# Fitting an antibody to a charged strand-and-loop surface

A surface crowded with both kinds of charge poses an awkward problem: every polar group that a binder covers loses water and needs a suitable partner in return. The site here, on a cyclic nucleotide-binding domain-containing protein from Alphaproteobacteria, mixed arginines and glutamates with histidines, aromatic rings and exposed backbone.

Target sequence: MPIDKLVAPLLRAPLFAGLKPLQIIEIARQAERHRFRPGEIITRAGEPAHGAFLVAAGMADRLAEPGTSDMPDVVQPGSLIGELAMLVEHRYGSTVIARERVLCLKILRSTLLAQMQDDISLAHHFHRHIAERLSQVASELRRIDDALAACGAPLSPPGIEAPATEPAQPA

Starting antibody Fv: VH: QVQLVQSGAEVKKPGASVKVSCKASGYTFTDYNIQWVRQAPGQGLEWMGEISAIYGTAEYTENFKDRVTMTRDTSTSTVYMELSSLRSEDTAVYYCARRDRSVSDIHGLGVWGQGTLVTVSS VL: DIQMTQSPSSLSASVGDRVTITCGASENIEIKVNWYQQKPGKAPKLLIYGADKLADGVPSRFSGSGSGTDFTLTISSLQPEDFATYYCQNSWGDHWTFGQGTKVEIK

All structures and binding effects below were computed, not measured, and are best read as plausible guesses. Residues are numbered sequentially along each chain. Each trial compared a replacement with the incumbent, the best design up to that point.

## The heavy-chain loops along target His34 to Pro38

Trial 1 made heavy Asp105→Thr in CDR-H3. The aspartate lay against target His34, hydrogen-bonding to it and to the backbone of target Arg35. Computed binding was essentially unchanged, and the incumbent stayed. Threonine gave up those contacts and rested on target Phe36, so new packing may have compensated.

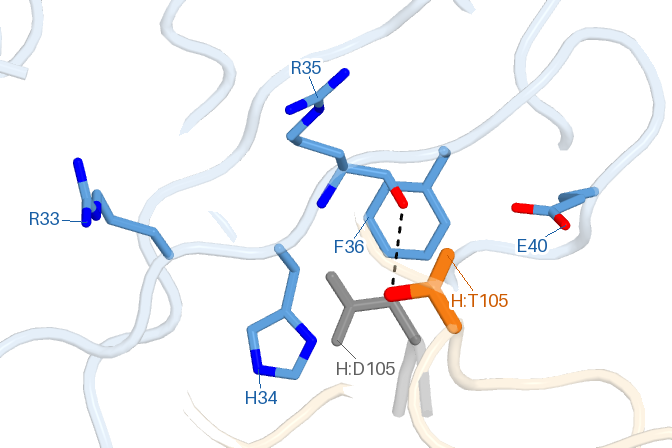
Heavy Asp105→Thr near target His34, Arg35 and Phe36, with the old side chain gray, the new one orange and target residues blue. Throughout, dashed lines are the polar contacts of just the one model drawn; the text follows the consensus of the predictions, so the two can differ.

Trial 2, heavy Asn33→Glu, changed a CDR-H1 residue that hydrogen-bonded to the backbone of target Pro38. The predicted loss was large. The variant could not be placed reliably on the target, leaving its contacts unknown. Asparagine can donate a hydrogen bond to a backbone carbonyl, whereas a carboxylate cannot, which probably mattered here.

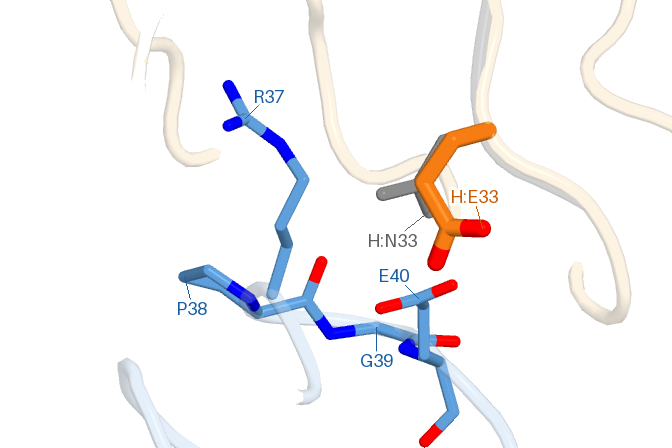
Heavy Asn33→Glu, superimposed on the earlier design's pose, with target Arg37, Pro38, Gly39 and Glu40.

In trial 3, heavy Thr57→Val altered a CDR-H2 side chain that only grazed target Pro38. The calculation showed no real preference, so threonine remained. Valine, with a methyl in place of the hydroxyl, settled against the proline, but the added contact apparently counted for little.

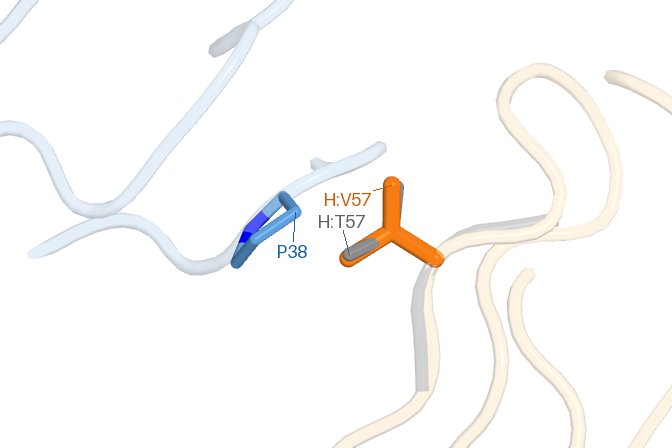
Heavy Thr57→Val beside target Pro38.

Trial 4 tested heavy Asn33→Asp, again replacing the hydrogen-bond partner of target Pro38. It was strongly disfavored by the calculation, and no trustworthy binding geometry emerged. Because aspartate nearly matches asparagine in shape, length alone was unlikely to explain the glutamate result. Both acids lacked the donor, and both may have been repelled by nearby target Glu40.

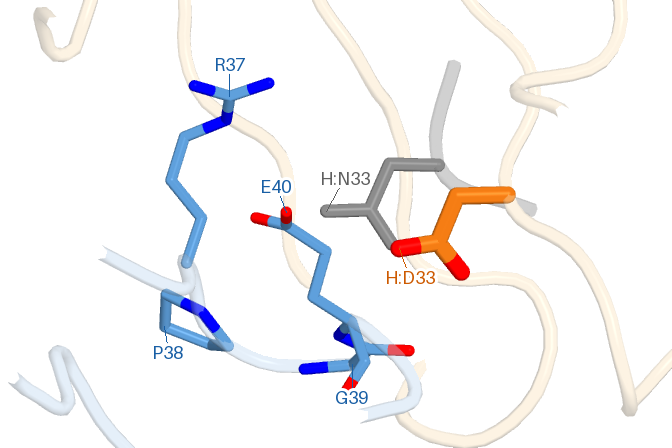
Heavy Asn33→Asp with target Arg37, Pro38, Gly39 and Glu40.

## The middle of CDR-H3

Trial 5 introduced heavy Val103→Glu where the valine had no persistent contact with the target. The variant outperformed the incumbent in silico and took its place. Glutamate found no lasting partner either, so the contacts did not explain the gain. Longer-range attraction to basic target residues was one possibility.

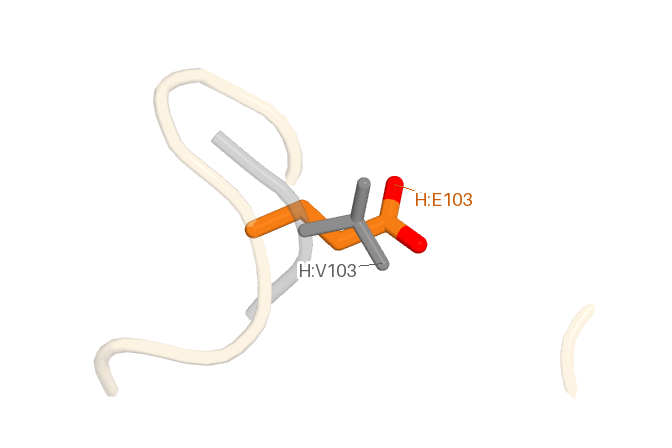
Heavy Val103→Glu, with no target residue near enough to be shown.

With heavy Glu103 carried forward, trial 6 made heavy Ser104→Glu at a residue that brushed target His34. Computed binding held level, and serine was retained. The new glutamate made no consistent target contact, while heavy Asp105 lost its packing on target His34 and its bond to the target Arg35 backbone. Why those losses cost so little was unclear.

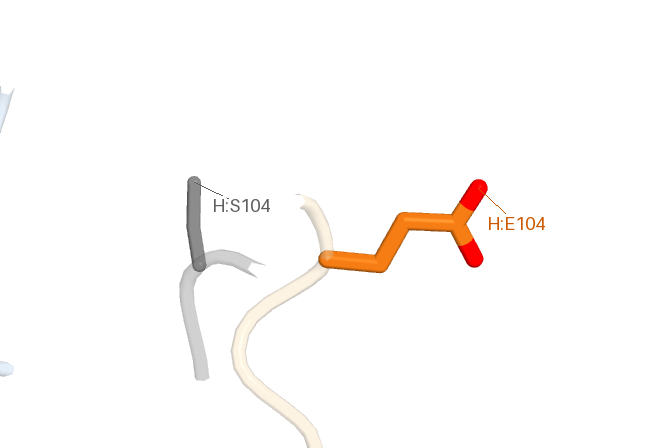
Heavy Ser104→Glu, with the old binder superimposed on the new pose and no target residue within drawing range.

Trial 7 put a shorter acid in place of the same serine at the edge of target His34, heavy Ser104→Asp. The result was roughly a tie in silico, leaving the incumbent in place. Aspartate also skimmed the histidine, and heavy Asp105 again lost its bond to the target Arg35 backbone. Negative charge at heavy position 104 seemed to offer no net benefit.

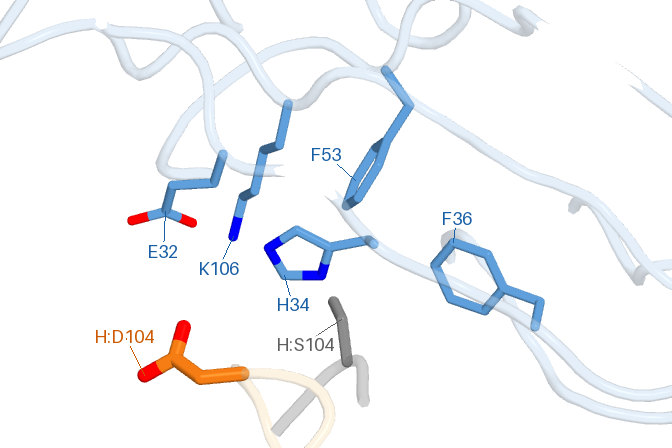
Heavy Ser104→Asp among target Glu32, His34, Phe36, Phe53 and Lys106.

Trial 8 was heavy Arg101→Met. The arginine lay against target Ile41 and formed a salt bridge with target Glu47, but also sat near the like charge of target Arg44. Computed binding went down. Methionine preserved only the isoleucine contact, suggesting that the salt bridge had been worth more than the repulsion cost.

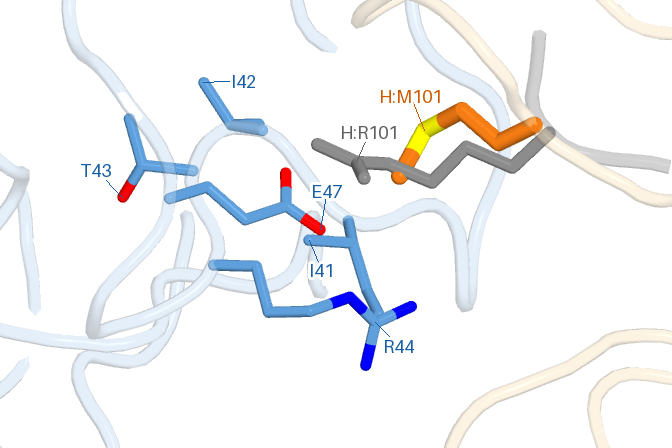
Heavy Arg101→Met near target Ile41, Arg44 and Glu47.

In trial 9, heavy Asp105→Gly removed the side chain that leaned on target His34 and bonded to the target Arg35 backbone. This variant underperformed in silico. Glycine retained just a trace of contact with the histidine. Since threonine had been tolerated, the position probably needed some side chain against the target, though not necessarily a charged one.

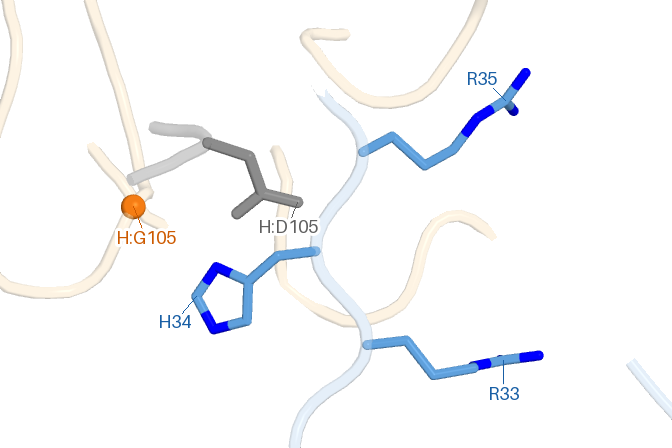
Heavy Asp105→Gly with target Arg33, His34 and Arg35.

## CDR-H1 and CDR-H2 around target Pro38

Trial 10, heavy Asn33→Thr, exchanged the amide bonded to the target Pro38 backbone for a neutral hydroxyl. A predicted loss followed, milder than with either acid. Threonine scarcely reached the proline, and a new hydrogen bond from the light Gly93 backbone to target Arg37 did not make up the difference. Together, the three replacements suggested a need for a donor of suitable reach, with an extra penalty for negative charge.

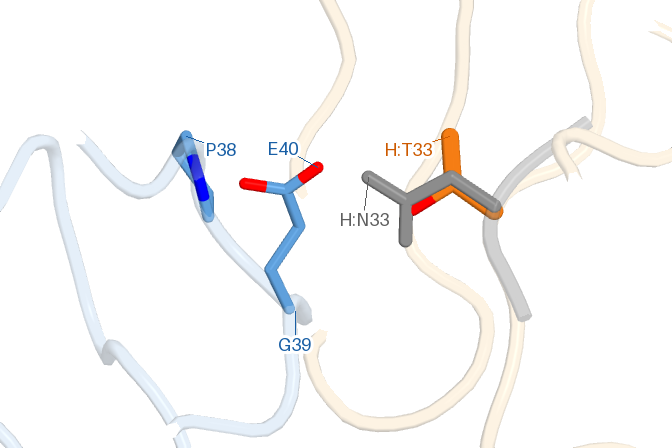
Heavy Asn33→Thr beside target Pro38, Gly39 and Glu40.

Trial 11 made heavy Ser52→Ala, where serine was in marginal contact with target Pro38 and Gly39. The calculation was indifferent, and the replacement was not kept. Alanine fitted against the proline while heavy Asp105 lost its packing on target His34, changes that may have offset each other.

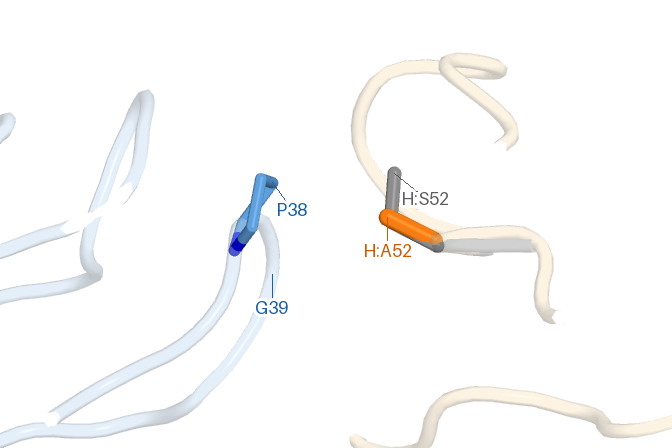
Heavy Ser52→Ala with target Pro38 and Gly39.

## CDR-H3 and CDR-L3 beside target His34 to Arg37

Trial 12, heavy Ser104→Gly, deleted the side chain at the fringe of target His34. Computed binding went up, and this became the incumbent. Glycine made only faint contacts with target His34, Phe36, Ile42 and Phe53, and heavy Arg99 stopped packing against target Arg37. Heavy Glu103, however, now rested on target Ala49 and hydrogen-bonded to both the backbone and side chain of target His50. Glycine's small size and backbone freedom probably let the loop bring this neighbor to the surface.

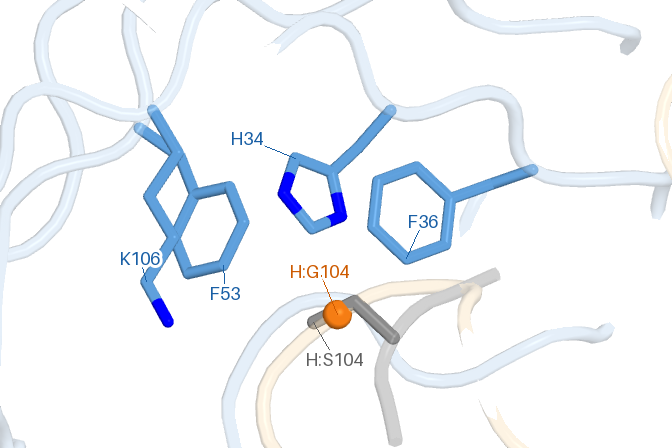
Heavy Ser104→Gly among target His34, Phe36, Phe53 and Lys106.

Trial 13 tested heavy Gly104→Pro at the position now hovering over target His34, Phe36, Ile42 and Phe53. The calculation disfavored it, so glycine stayed. Proline pressed against both phenylalanines, and heavy His107 gained packing on target Glu40, but heavy Glu103 lost its contacts with target Ala49 and His50. The rigid ring likely prevented the loop shape that those contacts required.

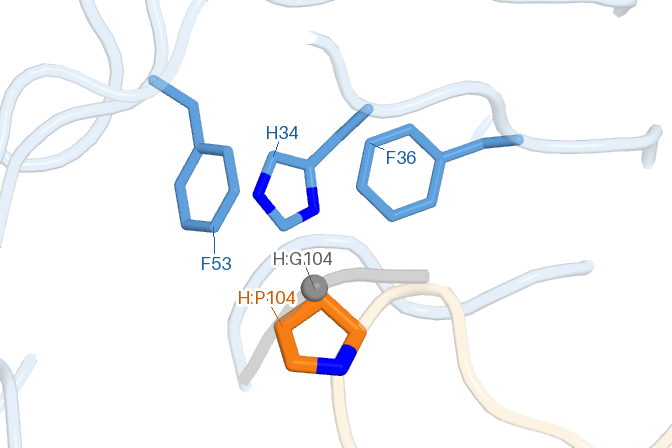
Heavy Gly104→Pro near target His34, Phe36 and Phe53.

Trial 14 made light Trp96→Phe in CDR-L3, where the tryptophan hardly met target Arg37. It brought a predicted gain and was carried forward. Phenylalanine packed against the arginine, perhaps because the smaller ring fitted more easily beside a side chain already held by heavy-chain acids.

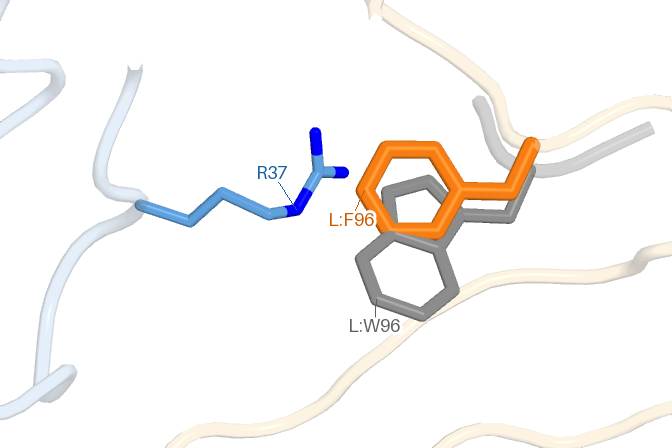
Light Trp96→Phe beside target Arg37.

Trial 15, heavy Ile106→Leu, moved the branch point of a side chain that sat against target His34. There was neither a clear predicted gain nor a loss, and isoleucine was kept. Leucine made only glancing contact with the histidine, implying that close packing here contributed little.

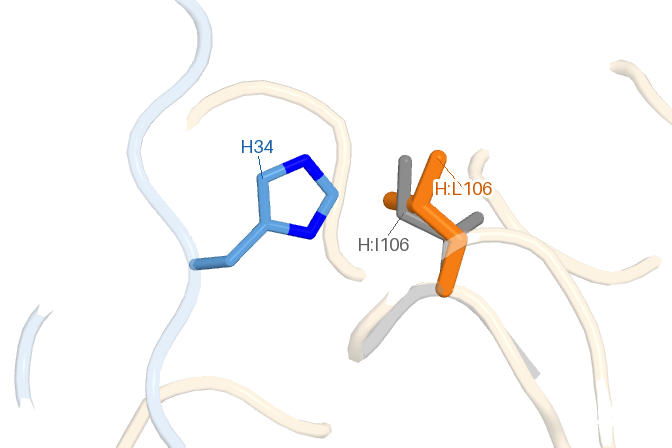
Heavy Ile106→Leu beside target His34.

## The whole interface

The best design combined heavy Val103→Glu/Ser104→Gly with light Trp96→Phe. It far outperformed the starting antibody in silico, and its interface was predicted with confidence.

Final sequence: VH: QVQLVQSGAEVKKPGASVKVSCKASGYTFTDYNIQWVRQAPGQGLEWMGEISAIYGTAEYTENFKDRVTMTRDTSTSTVYMELSSLRSEDTAVYYCARRDRSEGDIHGLGVWGQGTLVTVSS VL: DIQMTQSPSSLSASVGDRVTITCGASENIEIKVNWYQQKPGKAPKLLIYGADKLADGVPSRFSGSGSGTDFTLTISSLQPEDFATYYCQNSWGDHFTFGQGTKVEIK

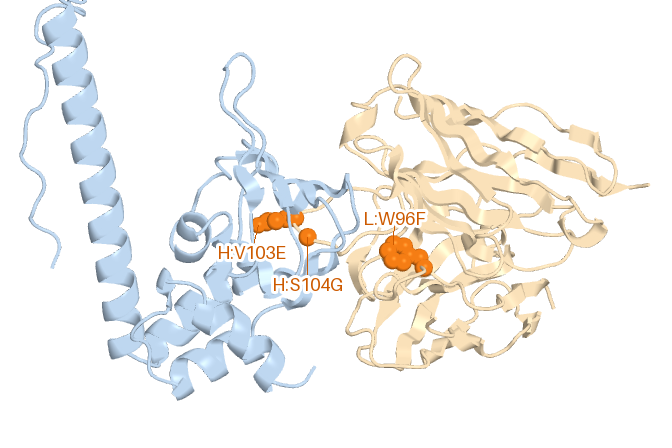
The final complex, with the target pale blue, the binder pale orange and side chains that differ from the start as orange spheres.

The predictions favored a binder that answered the target's charges locally. Heavy Glu50 and Glu59 paired with target Arg37, heavy Glu59 and light Asp94 with target Arg101, heavy Asp31 with target Arg44, and light Glu30 with target Arg33. Conversely, heavy Arg99 and Arg101 met target Glu40 and Glu47, respectively. Heavy Tyr55 added aromatic packing on target Gly39, Ile97 and Arg99, as did light Trp92 on target Arg33 and Arg35. Of these binder residues, only heavy Arg101 was tested by replacement.

Elsewhere, the calculation preferred a neutral amide at heavy 33, a side chain able to reach the target at heavy 105, and a compact aromatic ring at light 96. It also favored glutamate at heavy 103 next to glycine at heavy 104. In the final model, that glutamate formed a salt bridge with target Lys106 and hydrogen bonds with target His50, Tyr92 and the Gly51 backbone.

The predictions argued most strongly against acids at heavy 33, and also against threonine there, methionine at heavy 101, proline at heavy 104 and glycine at heavy 105. Extra nonpolar contact with target Pro38 made little difference. Overall, they favored keeping the key polar partnerships and giving CDR-H3 the freedom to form more.